Improving a Designed Minibinder against Cytochrome c

The target is cytochrome c from Hyphomicrobiales; the sequence used may be one domain of the protein.

Target sequence: MKLAIFALTIAATTVSIPLQSVAADDPILTRQALMKSVGAATKAAGAIVKGEAEYDAVTAELTMRVMHGAAVGFSHYFPEGSDTGHKNEASPEIWKDMTGFIAARDKFKDDSAAAIGNASKGADEFKQAFLSVVANCKSCHEKYRVKK
Starting binder sequence: QDFDNYDFTDEQQPIVQKVLNAVFVEGDDPDKSDWTDEEQFLYLAAKKAVKNGDASEEEVVDTLAWLFDLLD

This is the structural model for those sequences.
Amino acid sequence: MKLAIFALTIAATTVSIPLQSVAADDPILTRQALMKSVGAATKAAGAIVKGEAEYDAVTAELTMRVMHGAAVGFSHYFPEGSDTGHKNEASPEIWKDMTGFIAARDKFKDDSAAAIGNASKGADEFKQAFLSVVANCKSCHEKYRVKK
Amino acid sequence: QDFDNYDFTDEQQPIVQKVLNAVFVEGDDPDKSDWTDEEQFLYLAAKKAVKNGDASEEEVVDTLAWLFDLLD
């Protein structure tokens, strides 16, 4: 009595070449999403400094970490030719003065990095840290944002 | 010299006046012990604007209007 054991080798060949590079993210949509994340952090931090929410050191630090994360990458998403589309609010001044724009981003990055360490020290230190960071919003938007 | 671009609400106007008085009239150490957290935060912002060389009343008002919009 012969037991024949057939080893069935199933070669699963999937030739799916997703041709598309899902191209790099749209830089306009990406920088808008970064500003949305900063806006959410601003709302949470704002509630604390206005007394609408109780100070919490972890939450305070988190809001400054969100702002810093956005700041680190922000200027990467302003390539040449991205000055139009998607209800873009970027001023042409950015591309006329890219050096000044990067310097403004660097200040936002450095101030938010310092704010991470200070935000968890107490409610009064968080108010000062948050104020130092959001002052960058005013100065940058006055120069590099077209108001609707 | 026209800065009527700021349209503070009836609730905001007394806050703005309180902060301006504390910054420009009451000297370095106004009594803020009965101020709200929001009023104290806005005072800190006004003092920072003055420290950065934005010493005019108009520039402080611009900063406060901007913060009301930001935090709304």

No binder described here was made or tested; the structures and the effects on binding are all computed predictions.

1. The first design combined two helix 2 and helix 3 substitutions in the binder, L44F and L71N. Its predicted affinity was greatly decreased relative to the parent sequence, here the starting design, which was retained. In the parent, L44 lay against target Q128, while L71 touched K50 and F130 and its backbone hydrogen-bonded to K50. The model could not place either new side chain reliably. Polar asparagine probably suits the neighbourhood of F130 less well than leucine, but the two effects cannot be separated.

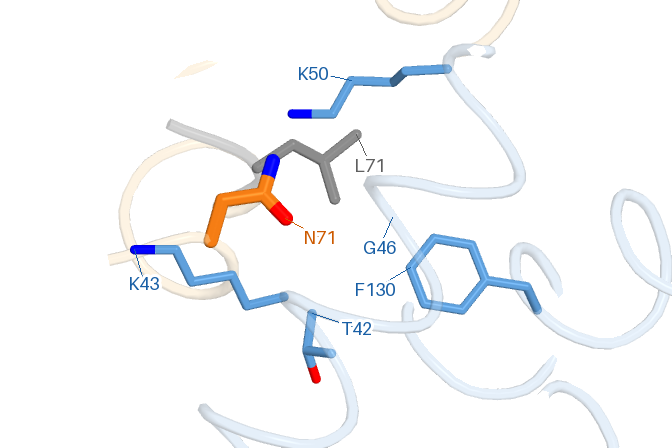
Close-up of L71N, with the old side chain in gray, the new one in orange and target residues T42, K43, G46, K50 and F130 in blue. Here and below, any dashes link polar atoms that lie close in one sampled model; the text counts only contacts that most of the models share.

2. The second design paired D37N with L44F, both on binder helix 2. Under this variant, interaction with the target was predicted to be disfavoured, and the parent sequence stayed unchanged. D37 had rested against target G51 and formed a salt bridge with K127. Asparagine is uncharged and cannot keep that salt bridge, which may account for part of the loss. Neither new residue had a reliable modelled position, however, and L44F may also have contributed.

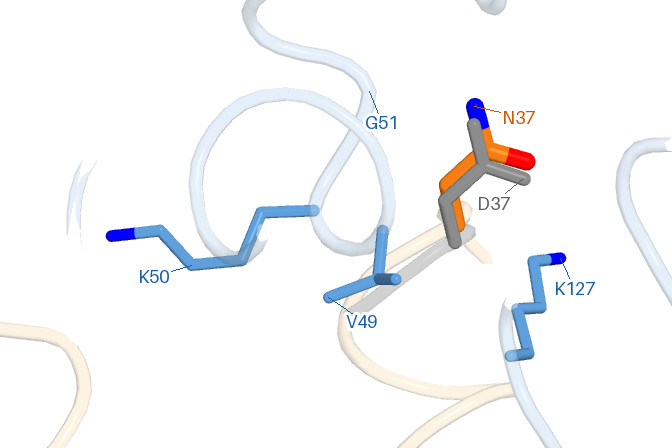
Close-up of D37N, with target residues V49, K50, G51 and K127.

3. The third design carried a single substitution, L42Y, on binder helix 2. It was predicted to strengthen binding, and it became the new parent sequence. L42 had made no steady contact with the target, whereas Y42 lay against K50. Nearby, binder E38 gained a backbone-to-backbone hydrogen bond with K50, though it also came near the like-charged E52. The D37 salt bridge with K127 and the L71 contact with K50 were lost. The larger, aromatic tyrosine probably helped by covering K50, outweighing those losses.

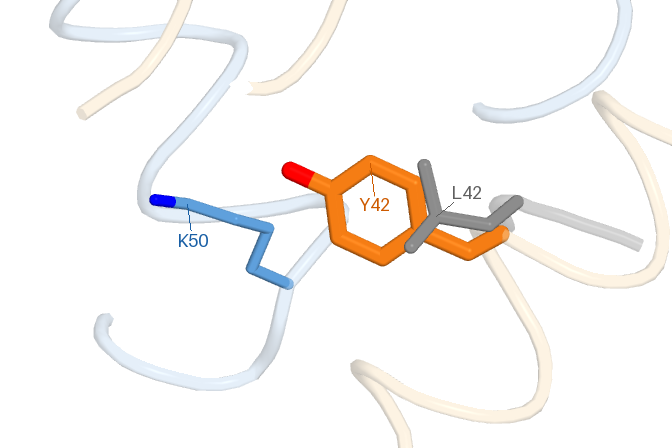
Close-up of L42Y, with target residue K50.

4. The fourth design changed two neighbours on binder helix 3, W66D and L67F. The variant was predicted to engage the target far less strongly than the parent sequence did, and it was not carried forward. W66 had covered V134, C137 and K138 of the target; D66 kept only K138, now with a salt bridge. F67 made fuller contact with L131 and V134 than L67 had. Elsewhere, A45 lost its contact with L131 and D62 its salt bridge with K138. Replacing a large aromatic with a small charged residue probably cost more nonpolar contact than the new salt bridge returned, although L67F was changed as well.

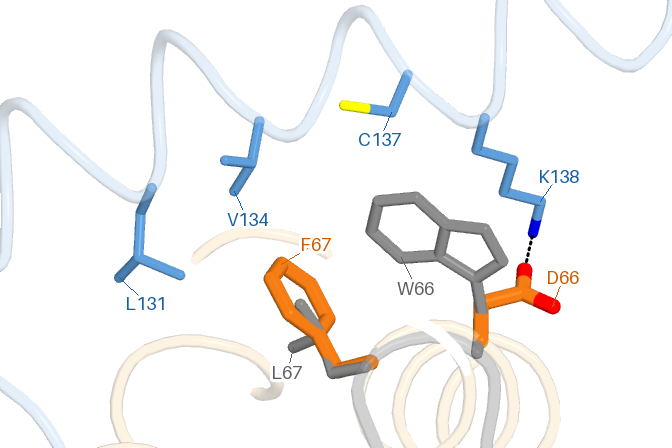
Close-up of W66D and L67F, with target residues L131, V134, C137 and K138.

5. The fifth design joined F41L on binder helix 2 to L71K on helix 3. Predicted affinity was greatly decreased relative to the parent sequence, which was retained. F41 had touched V49, K127, F130 and L131 of the target, and L71 had touched G46 and F130 while its backbone hydrogen-bonded to K50. No dependable position emerged for either replacement. Lysine would put a positive charge near K50 and F130, a plausible source of trouble, but the smaller L41 may have mattered too.

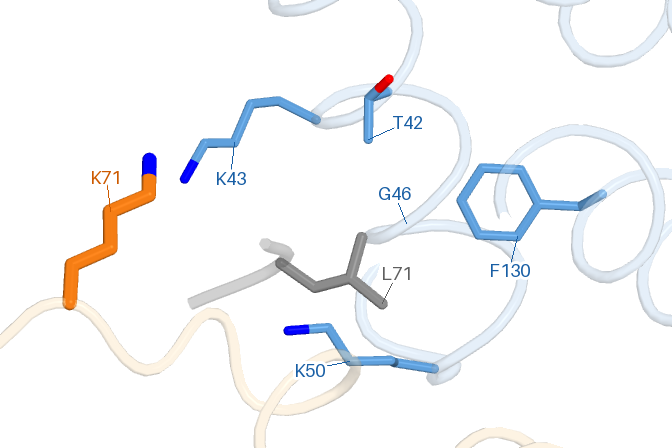
Close-up of L71K, laid onto the earlier design's pose, with target residues T42, K43, G46, K50 and F130.

6. The sixth design made three substitutions in the binder: K48E on helix 2, L70R on helix 3 and D72M in the end loop. Interaction with the target was predicted to be strongly disfavoured, so the parent sequence stood. Previously K48 had lain against L131, L70 against T42 and V134, and D72 had formed a salt bridge with K50 and a backbone hydrogen bond to K43. The new contacts could not be modelled with confidence. Methionine cannot replace the charge of D72, and that may be one cost among three that remain unseparated.

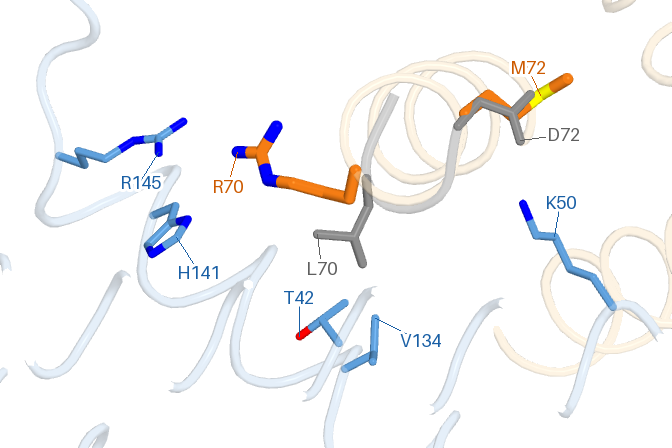
Close-up of L70R and D72M, with target residues T42, K50, V134, H141 and R145.

7. The seventh design combined E38D on binder helix 2 with L70T on helix 3. Together they were predicted to weaken binding greatly, and the parent sequence was kept. D38 held the contact and backbone hydrogen bond that E38 had made with K50, and no longer sat near E52. T70 gave up the contacts of L70 with T42 and V134, gaining a backbone hydrogen bond to K43. The loss of nonpolar contact at position 70 is the likelier cause, though the pair was not split.

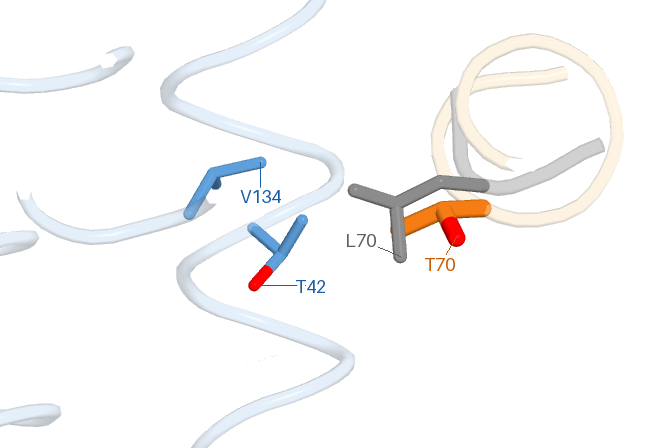
Close-up of L70T, with target residues T42 and V134.

8. The eighth design tested E38Y alone, on binder helix 2. The variant was predicted to engage the target less strongly than the parent sequence did, and was set aside. Y38 kept the backbone hydrogen bond and side-chain contact with K50 and removed the like charge near E52, while F41 and L71 each gained contact with K50. These contacts do not explain the loss. One possibility is that K50 is better served by a negative charge at this position than by a neutral ring.

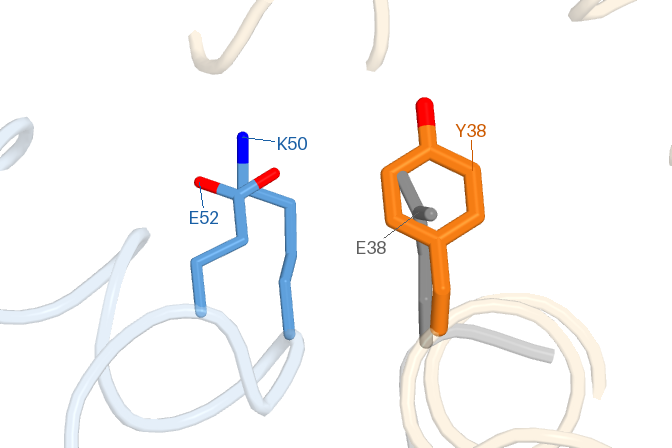
Close-up of E38Y, with target residues K50 and E52.

9. The ninth design replaced a residue in the binder's end loop, D72P. Its predicted affinity was decreased relative to the parent sequence, which remained in place. D72 had formed a salt bridge with K50 and a backbone hydrogen bond to K43. P72 instead made a backbone hydrogen bond to K50, and L71 gained contact with the same lysine. The missing negative charge probably explains the loss, since proline cannot form a salt bridge.

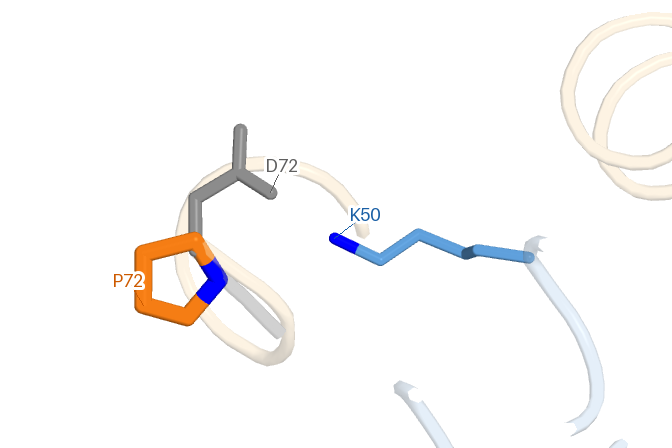
Close-up of D72P, with target residue K50.

10. The tenth design made one substitution on binder helix 3, L71M. Under it, interaction with the target was predicted to be disfavoured, and the parent sequence was kept. M71 still touched G46 and F130 and added contact with K50, but the backbone hydrogen bond from position 71 to K50 disappeared. Because both side chains are nonpolar, the lost hydrogen bond is the more likely reason.

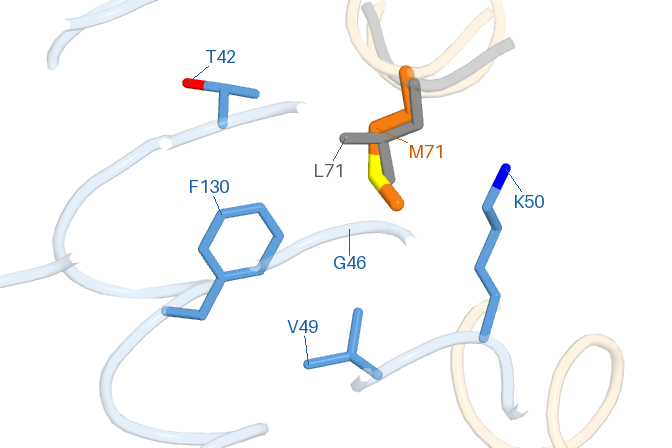
Close-up of L71M, with target residues T42, G46, V49, K50 and F130.

11. The eleventh design combined L44M on binder helix 2 with W66F on helix 3. The pair was predicted to strengthen binding and became the new parent sequence. M44 retained the contacts of L44 with K127 and L131 and added Q128. F66 kept C137 and K138 but gave up V134, while K48 gained contact with S132. Flexible methionine may have fitted this mixed surface well, and phenylalanine preserved an aromatic ring at position 66; the share owed to each is unknown.

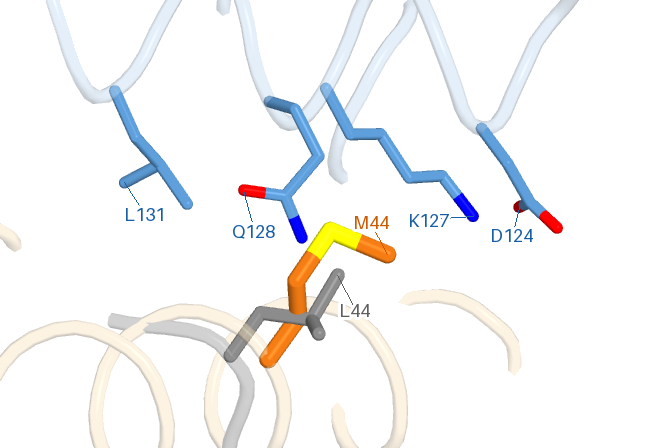
Close-up of L44M, with target residues D124, K127, Q128 and L131.

12. The twelfth design carried K48V alone, on binder helix 2. The variant was predicted to engage the target less strongly than the parent sequence did, and was not adopted. K48 had hydrogen-bonded to Q128 and S132 and lain against L131 and S132. V48 kept only a marginal contact with L131. Valine is shorter and cannot hydrogen-bond through its side chain, which plausibly accounts for the result.

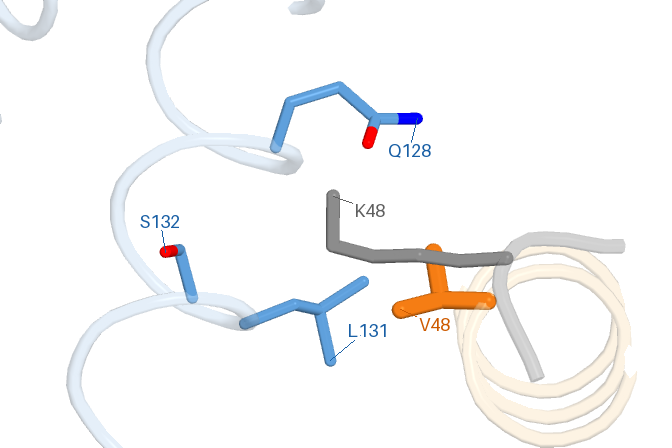
Close-up of K48V, with target residues Q128, L131 and S132.

13. The thirteenth design returned to binder helix 3 with L71V. Predicted affinity was decreased relative to the parent sequence, which was retained. V71 kept every listed contact, with G46, K50 and F130, as well as the backbone hydrogen bond to K50. The contacts therefore do not explain the loss; the smaller side chain may simply have filled the site less completely.

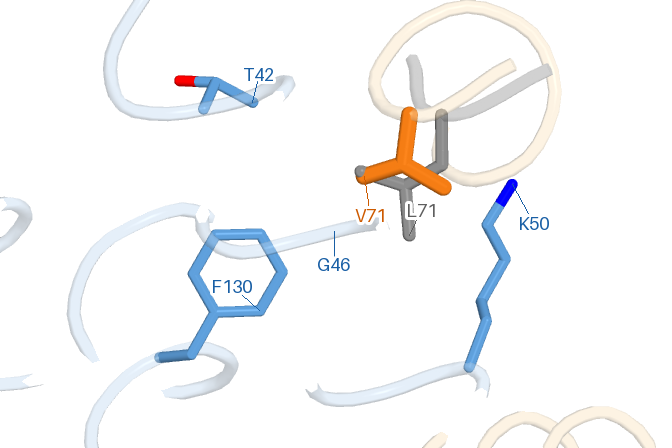
Close-up of L71V, with target residues T42, G46, K50 and F130.

14. The fourteenth design placed three charged residues on binder helix 3: F66E, L67K and L71E. Interaction with the target was predicted to be strongly disfavoured, and the parent sequence was kept. F66 had covered C137 and K138, L67 had touched L131, and L71 had met G46, K50 and F130, with a backbone hydrogen bond to K50. None of the replacements could be placed reliably. Exchanging three nonpolar side chains for charged ones probably removed much of the nonpolar contact, but their separate effects are unknown.

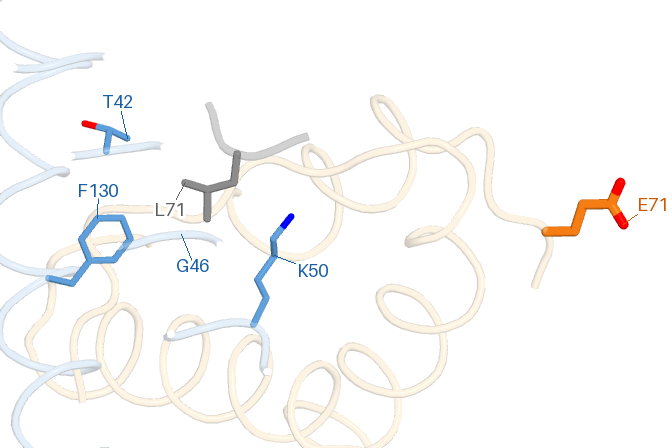
Close-up of L71E, laid onto the earlier design's pose, with target residues T42, G46, K50 and F130.

15. The fifteenth design combined K32L in a binder loop, D37E on helix 2 and E57R on helix 3. Together they were predicted to strengthen binding, and the design became the new parent sequence. Positions 32 and 57 made no steady target contact before or after. D37 had touched only G51, whereas E37 also reached K50 and K127 and formed a salt bridge with K127. Glutamate's longer side chain probably made this possible, though the other two substitutions may have acted indirectly.

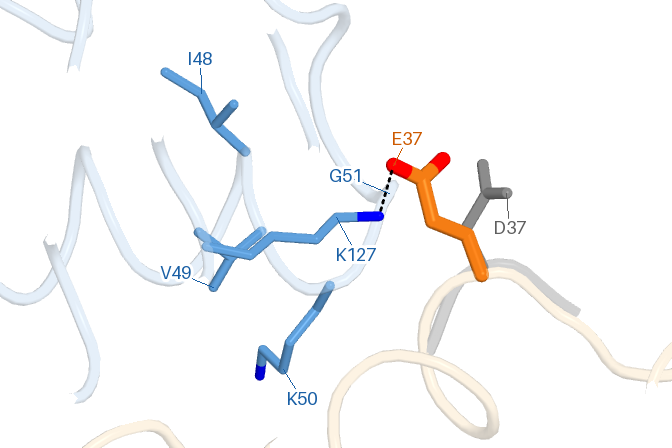
Close-up of D37E, with target residues I48, V49, K50, G51 and K127.

16. The sixteenth design paired K48I on binder helix 2 with D62N on helix 3. It was predicted to engage the target less strongly than the parent sequence did, and was not carried forward. I48 kept contact with L131 but lost S132 and the hydrogen bonds to Q128 and S132. N62 lost the salt bridge of D62 with K138, along with the like charge near E142, and E37 lost contact with K127. Both substitutions removed polar interactions, so either or both may have contributed.

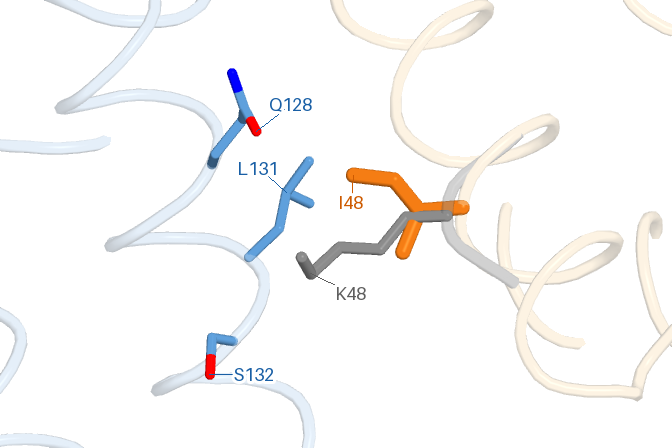
Close-up of K48I, with target residues Q128, L131 and S132.

17. The seventeenth design joined V16T on binder helix 1 to Y42F on helix 2. Its predicted affinity was greatly decreased relative to the parent sequence, which was retained. Position 16 made no steady target contact in either form, and F42 still lay against K50. Elsewhere, E37 lost contact with K50 and K127, and K48 lost its hydrogen bond to Q128. Those losses fit a weaker interface, but they do not show which substitution caused them.

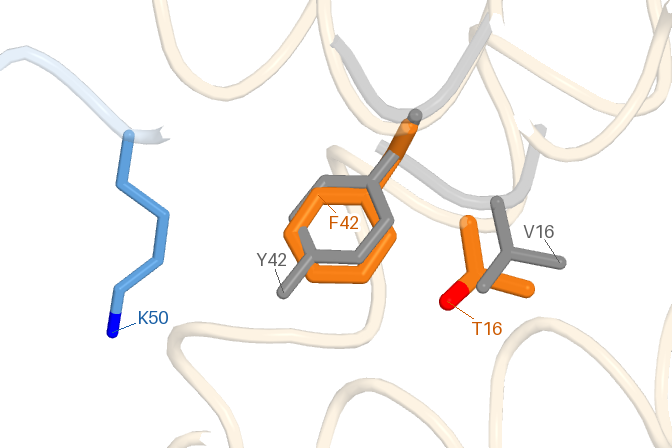
Close-up of Y42F and V16T, with target residue K50.

The best design overall was therefore the fifteenth, which carries L42Y, L44M, W66F, K32L, D37E and E57R. Its predicted binding was far stronger than that of the starting design.

Final binder sequence: QDFDNYDFTDEQQPIVQKVLNAVFVEGDDPDLSDWTEEEQFYYMAAKKAVKNGDASREEVVDTLAFLFDLLD

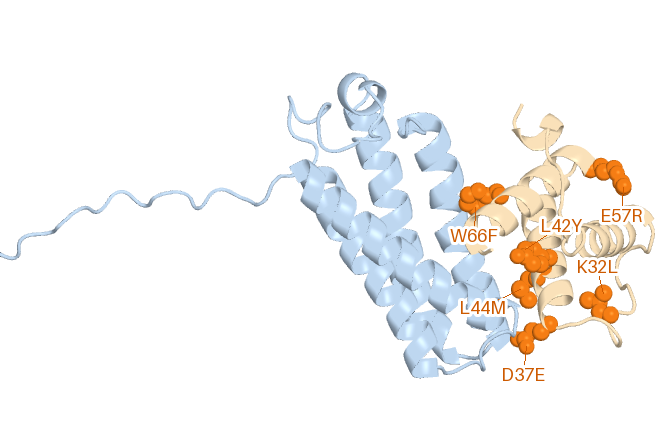
The whole final complex, with the target in pale blue, the binder in pale orange and the side chains that differ from the start as orange spheres.

The predictions favor a binder that meets this target with a nonpolar core edged by well-placed charges. At the core, position 71 favors leucine beside G46, K50 and F130: methionine and valine were each predicted to be worse alone, and designs with asparagine, lysine or glutamate there fared far worse, though always with other changes. Leucine at 70 and phenylalanine at 41 also appear worth keeping, on less certain evidence, because their replacements were tested only in combination. Position 66 seems to want an aromatic residue against C137 and K138, since both designs with an acid there did far worse.

Around this core, the target's lysines favor acidic partners. Glutamate at 37 suits K127, aspartate at 72 suits K50, and aspartate at 62 probably suits K138. Glutamate at 38 was preferred to tyrosine beside K50. Tyrosine at 42 was a clear predicted gain over leucine, while the case against phenylalanine there is clouded by a second change. Methionine at 44 appeared in a favored pair, and lysine at 48 is best kept for its hydrogen bonds to Q128 and S132. What to avoid, then, is polar or charged side chains in the nonpolar core, neutral replacements for the acids facing lysines, and purely nonpolar residues at position 48.